Mutating a minibinder against an Activator of Hsp90 ATPase homologue domain

The target is Activator of Hsp90 ATPase homologue 1/2-like C-terminal domain-containing protein.

Target sequence: MQEGLVVRRETHVSAPPAAVFALLTDPEKILRWMGTEADVEPKPEGLYLVNVTGARFARGSFREVVPVHRLAYSFGWDDSDVVPPGSSLVEIDLIEQPDGTLVRLTHSGLPNAEQCAGHAEGWAHYLDRLSEVAAGRDPGPDPWHGRTG

Starting binder: MSSVSYGGVTLSLRQPDFARDTAVIEARRPDGSVRAVAVRDPADEEGIRRALIPLKASFESEEDYRAAREAAREAFRRDYLEARRAQ

The predicted pose of the binder on its target:
């Protein structure tokens, strides 16, 4: 099955679910691991807007927000006709573990395999940075700063 | 650290990182929603100025934005430098 291929990624982070949830929903905390500007209203129909690279805005709206446990928001890029704002769906579940949180991400509704591969690479990059921040470490400057679509 | 408020929007300097000379400026709007912008080199008024540009969209009035911008430019740089010296 491959209509709108699905990116699935799980990563363990060394922080409790509430702290990870804050890193995903508090604009100033988002900027610790992803982007240069964030306008995020984590409530149903709330805005999701992040300048992910300093040169490229991701935009969508929240579909579901279960505090501490789960987020779902639509997703796309302001500068893309291929994955325009609202054209795909990101879902994140936070599962408590004895020593942290399992972050389960699903990104669906992408139009083809090339977009799935690119977004899989993007999520790998940024979830690694999230893991560093959640552990209290400094991920350093984002080497992807300035990337365009 | 200080904050400035105009037109119901509050600008705050948050999360200073003195090792890298970075921070975040947060705009809290009347409905409680927040826009945050990374600041590179908050010790320099140009760094503060650049970070304030995207926050114009958080204000309904350009007059309120200009007042907030003018108040924030000097205050945030000063407060960052004072906090860095106390580090």
């Amino acid at each position: 099955m491959q209509e709108g291929l699905v990116v699935r990624r799980e990563t363990h982070v060394s922080a409790p679910p509430a702290a990870v949830f804050a890193l995903l929903t508090d604009p100033e905390k988002i900027l610790r691991w992803m982007g240069t500007e964030a306008d995020v209203e984590p409530k149903p129909e709330g805005l999701y807007l992040v300048n992910v690279t300093g040169a490229r805005f991701a935009r969508g709206s929240f579909r579901e927000v279960v505090p501490v446990h789960r987020l779902a928001y639509s997703f796309g890029w302001d500068d893309s006709d291929v994955v325009p704002p609202g054209s795909s769906l990101v879902e994140i579940d936070l599962i408590e573990q004895p020593d942290g949180t399992l972050v389960r991400l699903t990104h669906s509704g992408l139009p083809n395999a090339e977009q799935c591969a690119g977004h899989a690479e993007g999520w790998a990059h940024y979830l690694d940075r999230l893991s560093e921040v959640a552990a209290g470490r400094d991920p350093g400057p984002d080497p992807w700063h300035g990337r365009t679509g | 650290m200080s904050s400035v408020s105009y037109g119901g929007v509050t600008l705050s300097l948050r999360q200073p990182d003195f090792a890298r000379d970075t921070a975040v400026i947060e705009a809290r709007r009347p409905d409680g929603s927040v826009r945050a912008v990374a600041v590179r080199d908050p010790a320099d008024e140009e760094g503060i100025r650049r970070a304030l540009i995207p926050l114009k969209a958080s204000f309904e009035s350009e007059e309120d934005y200009r007042a907030a911008r003018e108040a924030a430019r000097e205050a945030f740089r000063r407060d960052y430098l004072e906090a860095r010296r106390a580090q």

Every structure and every effect on binding described here comes from computation, not from experiment.

1. What happens when the binder takes p.Ala38Val? Prediction: the mutation is expected to hurt badly. Binder Ala38, on the fourth strand, rests against target Thr36 and shares a backbone hydrogen bond with it. The valine variant has no reliable modelled pose. Valine usually suits a strand, and the contacts do not explain the loss. The starting design remains the template, the best design so far.

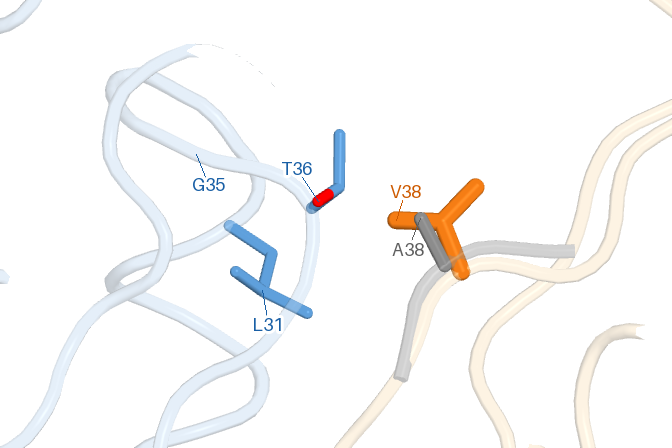
Binder p.Ala38Val near target Leu31 and Thr36, with the old side chain gray, the new one orange and target residues blue. Only one of the repeated predictions is pictured each time, with dashes for its possible hydrogen bonds; some don't hold up in repeat predictions, and the text doesn't count them.

2. What about p.Gln15Trp, p.Ala38Arg and p.Pro54Ala together? Prediction: they should hurt greatly. In the template, loop residue Gln15 hydrogen-bonds to target Glu28 and Arg32, Ala38 pairs with target Thr36, and Pro54, in the first helix, leans on target Glu37. The variant cannot be placed with confidence, and no single mutation can be blamed.

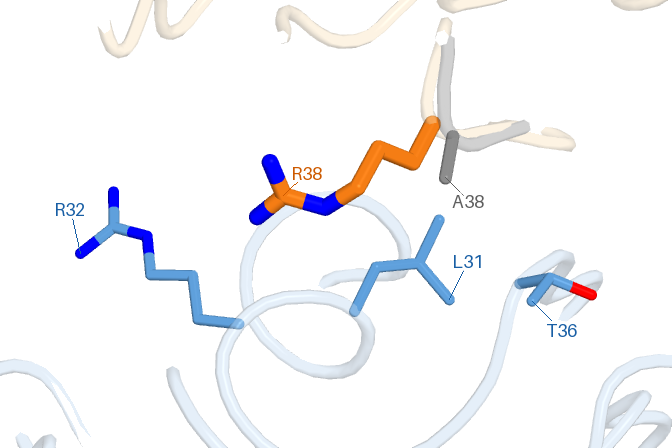
Binder p.Ala38Arg beside target Leu31, Arg32 and Thr36.

3. How does the binder fare with p.Glu26Asp, p.Val34Glu and p.Ala36Leu? Prediction: expect the set to hurt severely. Binder Glu26 lies near the like charges of target Asp26 and Glu28, while binder Val34 and Ala36 rest on target Pro27. The variant keeps one acid, adds another and enlarges position 36. Repulsion or crowding could explain why no dependable pose emerges.

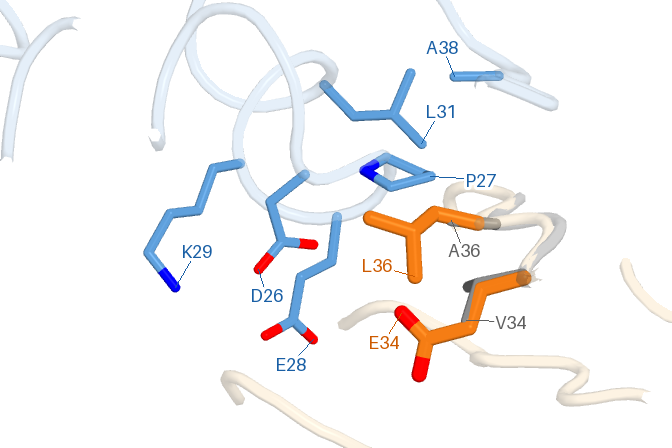
Binder p.Ala36Leu and p.Val34Glu around target Asp26, Pro27 and Glu28.

4. Suppose all the new side chains are hydrophobic: p.Gln15Phe, p.Val34Leu and p.Ala36Phe? Prediction: this variant is also expected to hurt a great deal. Phenylalanine cannot make the side-chain hydrogen bonds of Gln15, and the other mutations add bulk where the binder already meets target Pro27. The modelled binding mode becomes unreliable, with the cause not isolated.

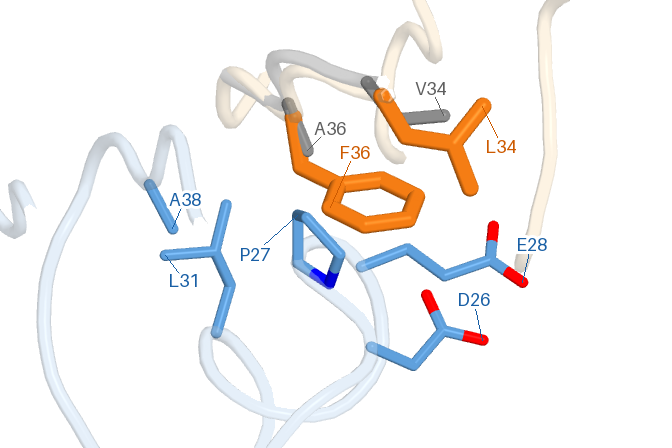
Binder p.Ala36Phe and p.Val34Leu near target Pro27, Glu28 and Leu31.

5. What does p.Val34Thr do by itself? Prediction: it is expected to help. Valine, on the fourth strand, packs against target Pro27, whereas threonine only grazes target Pro27, Ala38, Asp39 and Val40. Threonine keeps the branched shape but trades a methyl for a hydroxyl, which may suit a partly exposed edge, though no new bond accounts for the gain. This variant becomes the template.

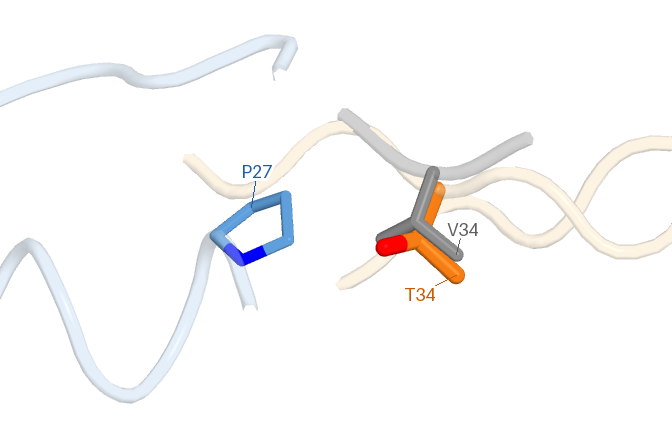
Binder p.Val34Thr next to target Pro27.

6. And its neighbour, with p.Arg35Ser? Prediction: here the mutation should hurt heavily. Binder Arg35 forms salt bridges with target Glu37 and Asp39 and lies against the latter. With serine, no convincing complex is found. It is probably too short to cover this acidic stretch of the target's strand.

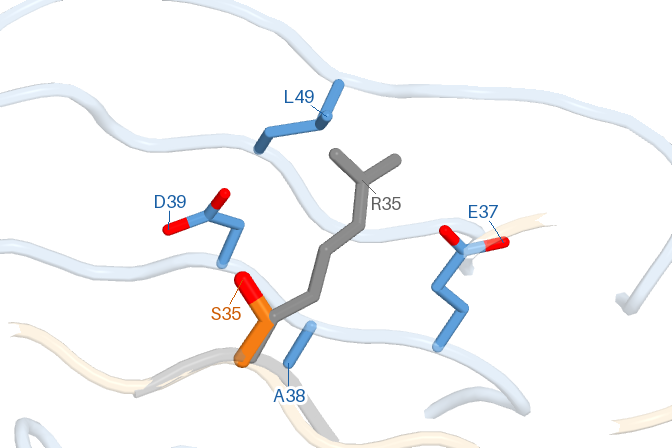
Binder p.Arg35Ser facing target Glu37 and Asp39.

7. What follows from p.Gln15Arg? Prediction: it is expected to hurt, and by a lot. In this template, Gln15 hydrogen-bonds to the backbone of target Glu28 and nestles against Glu28 and Arg32. Arginine could in principle pair with the glutamate, but it is longer and brings positive charge toward Arg32. That may be why the pose becomes uncertain.

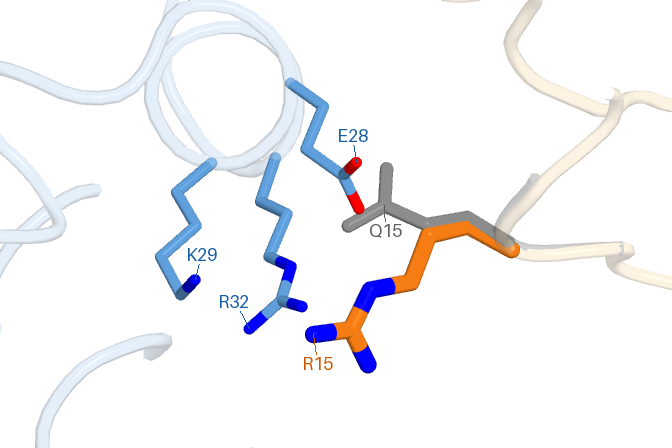
Binder p.Gln15Arg near target Glu28, Lys29 and Arg32.

8. How much difference does p.Ala36Ser make? Prediction: the added hydroxyl should hurt considerably. Binder Ala36 sets its methyl against target Pro27 and Glu28 while its backbone hydrogen-bonds to target Ala38. The serine variant has no trustworthy pose. A plausible reading is that this snug spot leaves a hydroxyl without room or a partner.

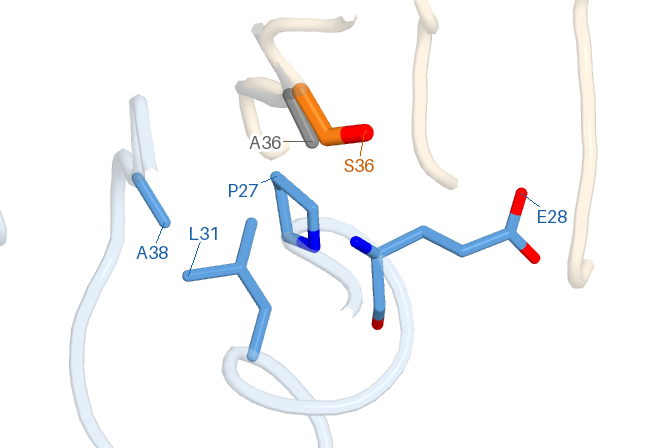
Binder p.Ala36Ser among target Pro27, Glu28, Leu31 and Ala38.

9. Then what of a nonpolar choice, p.Ala36Ile? Prediction: isoleucine is likewise expected to hurt badly. It preserves the hydrophobic character of alanine's contact with target Pro27, yet the binder no longer settles in a clear position. Its bulk may hold the strands too far apart for the backbone bond to target Ala38.

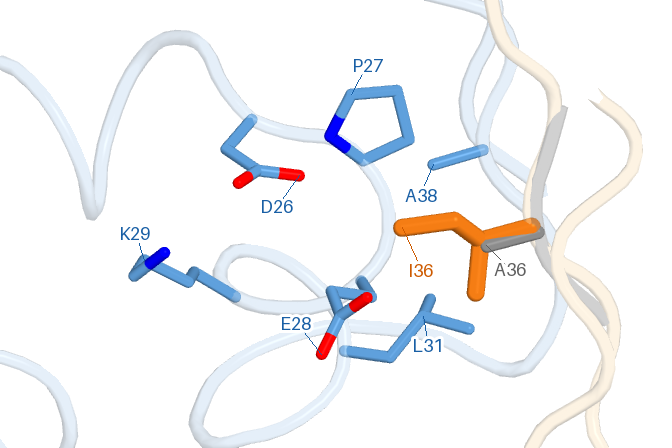
Binder p.Ala36Ile beside target Pro27, Glu28 and Ala38.

10. What does p.Gln15Phe do without companions? Prediction: alone, it is enough to hurt greatly. The ring might be imagined stacking on target Arg32, but no credible pose supports that. The glutamine amide, which donates a hydrogen bond to the backbone of target Glu28, seems worth more than extra hydrophobic surface.

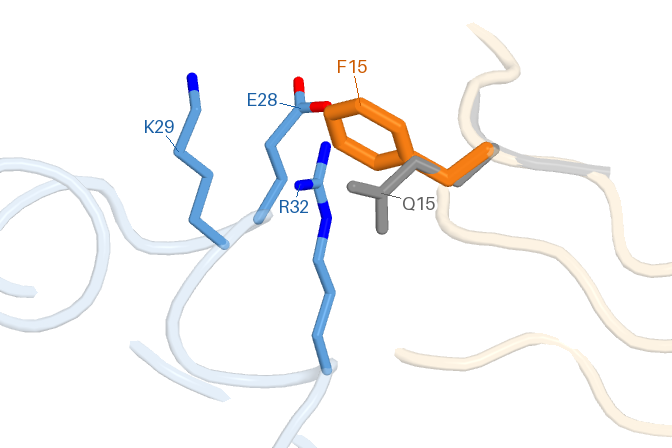
Binder p.Gln15Phe by target Glu28 and Arg32.

11. Where does p.Ala36Asn leave the binder? Prediction: expect it to hurt sharply. Asparagine is both larger and more polar than the methyl that fits against target Pro27 and Glu28. The modelled complex is unreliable, as would follow if the site is tight and poorly suited to burying an amide.

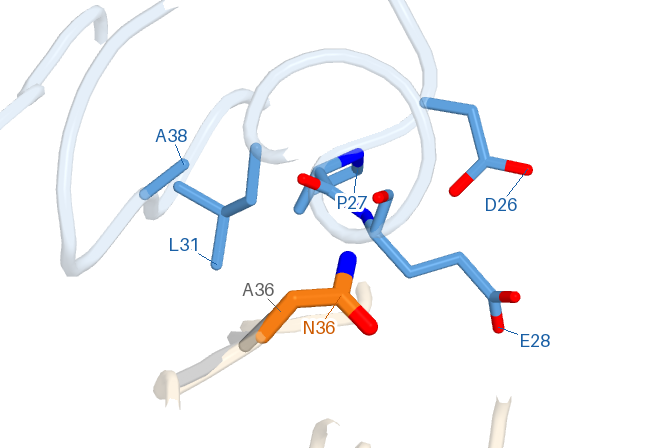
Binder p.Ala36Asn near target Pro27, Glu28 and Leu31.

12. What is the effect of p.Ala38Arg on its own? Prediction: it should hurt severely. Alanine's packing and backbone bond with target Thr36 give way to no well-defined pose. A long, charged side chain may be unwelcome near target Leu31. This mutation could have sufficed to sink variant 2, although the template then differed at position 34.

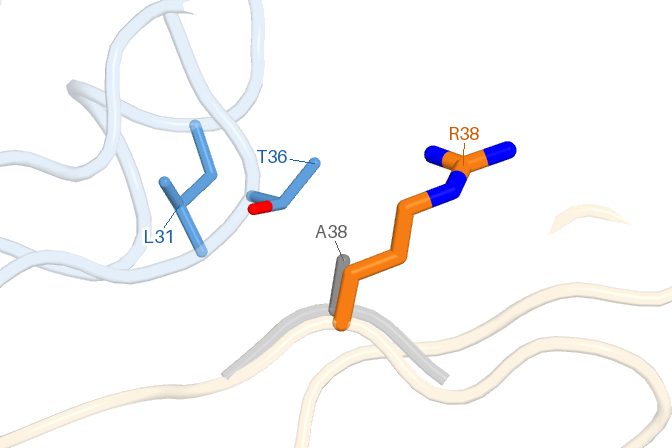
Binder p.Ala38Arg with target Leu31 and Thr36.

13. How do p.Arg14Ala, p.Arg20Gln and p.Pro54Gln combine? Prediction: together they are expected to hurt a great deal. Binder Arg14, on the second strand, makes a salt bridge with target Glu28, loop residue Arg20 makes one with target Asp138, and Pro54 touches target Glu37. The variant cannot be positioned reliably. Losing positive charge against an acidic surface is a likely cause, but the proline's share is unknown.

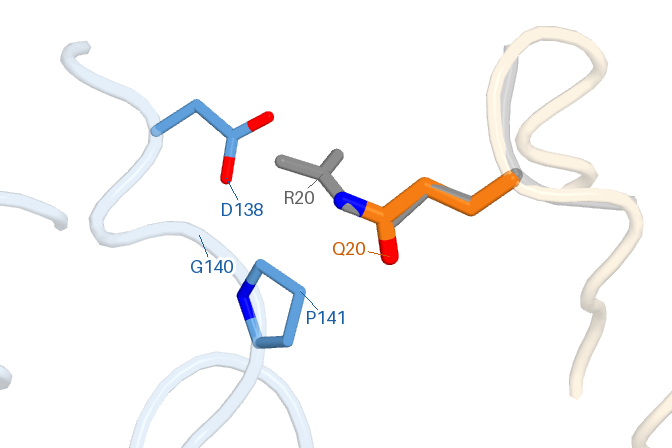
Binder p.Arg20Gln near target Asp138, Gly140 and Pro141.

14. What if the ring carries a hydroxyl, as in p.Gln15Tyr? Prediction: tyrosine, too, should hurt heavily. It can donate a hydrogen bond, but from the far end of a rigid ring, and again no secure pose results. The site by target Glu28 and Arg32 appears to need glutamine's particular reach as well as its polarity.

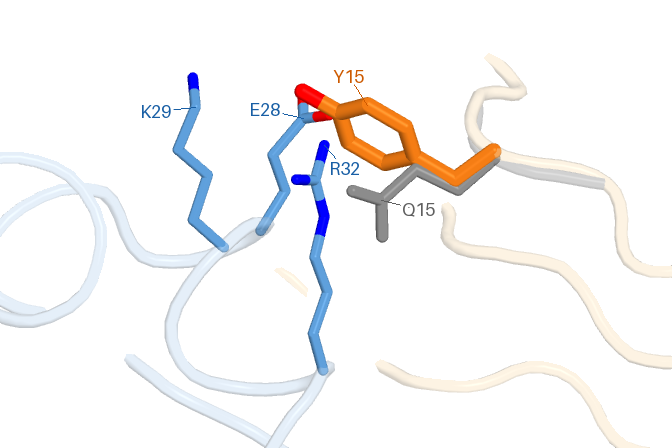
Binder p.Gln15Tyr alongside target Glu28 and Arg32.

15. Does flexibility matter, as with p.Ala36Met? Prediction: the mutation is still expected to hurt badly. Methionine is unbranched and adapts to many pockets, yet it yields no dependable replacement for alanine's fit against target Pro27 and Glu28. With serine, isoleucine and asparagine, it suggests there is room for little beyond a methyl.

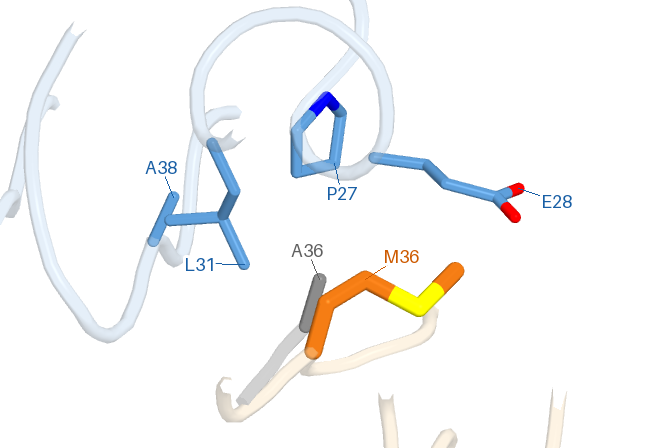
Binder p.Ala36Met against target Pro27, Glu28, Leu31 and Ala38.

16. What comes of a charge reversal, p.Arg40Glu? Prediction: this one should help. Binder position 40, on the fourth strand, only brushes target His145, whether it holds arginine or glutamate. The contacts therefore do not explain the gain, which may reflect an effect within the binder itself. Glu40 joins Thr34 in the template.

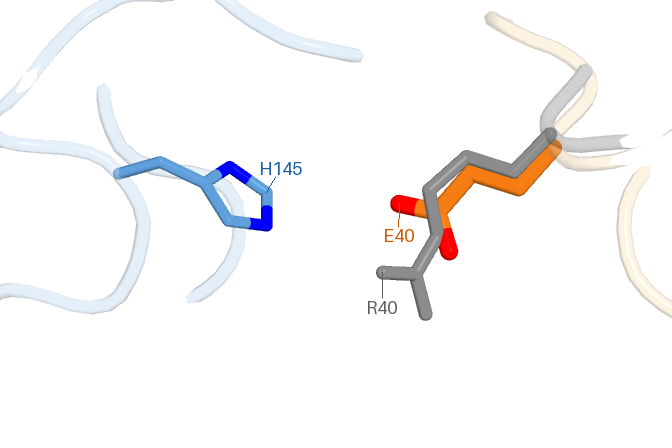
Binder p.Arg40Glu near target His145.

17. What about p.Gln15Tyr, p.Ala36Tyr and p.Val37Lys on this template? Prediction: the combination is expected to hurt greatly. Gln15 now hydrogen-bonds to both the backbone and side chain of target Glu28, Ala36 still pairs with target Ala38, and binder Val37 lies against target Glu37. Lysine might complement that acid, but the variant has no believable pose. Since Tyr15 alone is already damaging in variant 14, little can be concluded about Lys37.

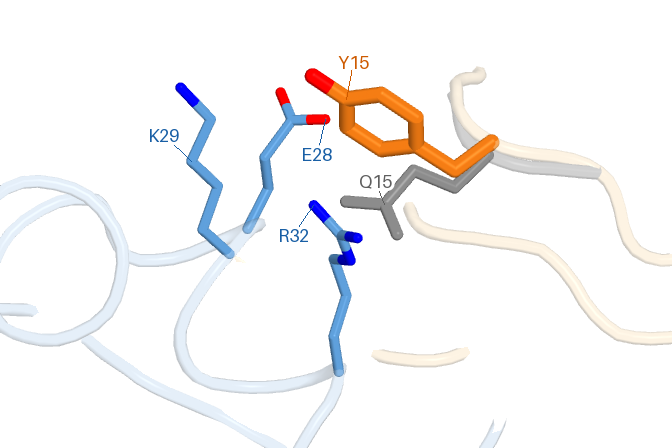
Binder p.Gln15Tyr close to target Glu28, Lys29 and Arg32.

18. How does p.Ala38Ile compare with the template? Prediction: it is expected to make no real difference. Isoleucine keeps the packing and backbone bond with target Thr36 and also reaches target Leu31, while elsewhere binder Arg20 gains contact with target Gly140. So position 38 can accept a larger, branched side chain, at least here. Why valine fares so poorly in the starting design remains unexplained. The template keeps Ala38.

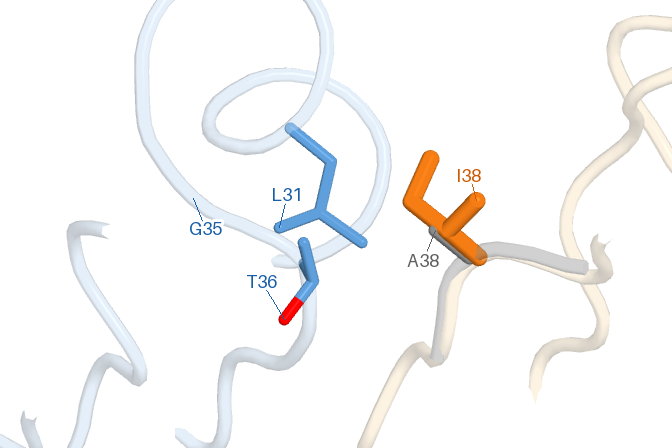
Binder p.Ala38Ile beside target Leu31, Gly35 and Thr36.

19. What results from p.Arg35His, p.Arg50Glu and p.Glu60Pro? Prediction: the set is expected to help. His35 gives up arginine's salt bridges but hydrogen-bonds to target Glu37 and still lies against target Asp39, so reach may matter more here than full charge. Binder positions 50, in the first helix, and 60, in a loop, make no lasting target contact before or after. The credit cannot be divided, and all three mutations are kept.

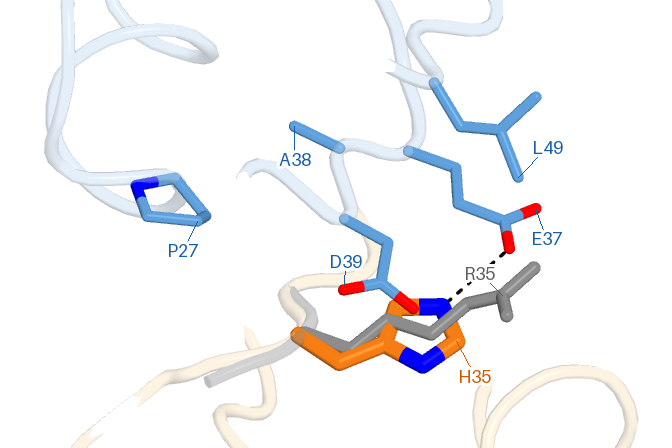
Binder p.Arg35His facing target Glu37 and Asp39.

The best design overall carries p.Val34Thr, p.Arg35His, p.Arg40Glu, p.Arg50Glu and p.Glu60Pro. It is predicted to be far better than the start, and its interface is modelled with confidence.

Final binder: MSSVSYGGVTLSLRQPDFARDTAVIEARRPDGSTHAVAVEDPADEEGIREALIPLKASFPSEEDYRAAREAAREAFRRDYLEARRAQ

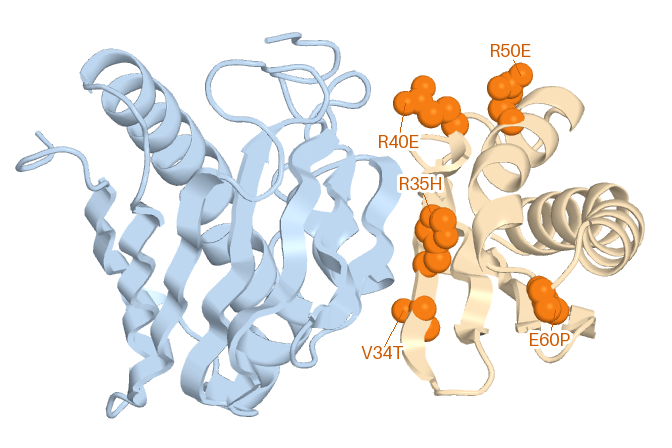
The whole final complex, with the target pale blue, the binder pale orange and side chains that differ from the start as orange spheres.

What, then, does this target want? The predictions favor a binder strand paired with the target's own, with binder Ala36 bonded through its backbone to target Ala38, and binder Ala38 to target Thr36. Position 36 does best as alanine, tucked against target Pro27 and Glu28. Position 38 takes alanine or isoleucine, while arginine and, puzzlingly, valine fare badly. Glutamine is favored at binder 15, between target Glu28 and Arg32, and threonine over valine at 34. Position 35 appears to need a polar side chain that reaches target Glu37 and Asp39, such as histidine or arginine.

Around this core, the best model pairs binder Arg14 with target Glu28, Arg20 with target Asp138, and Arg29 with target Asp39 and Glu41, while binder Val37 and Pro54 cover target Glu37. None of these binder positions is tested alone. The predictions argue against anything larger or more polar at 36, rings or arginine at 15, serine at 35, and replacing Arg14, Arg20 and Pro54 together. They favor preserving the close-fitting core and seeking gains at its margins, as at binder positions 34 and 40.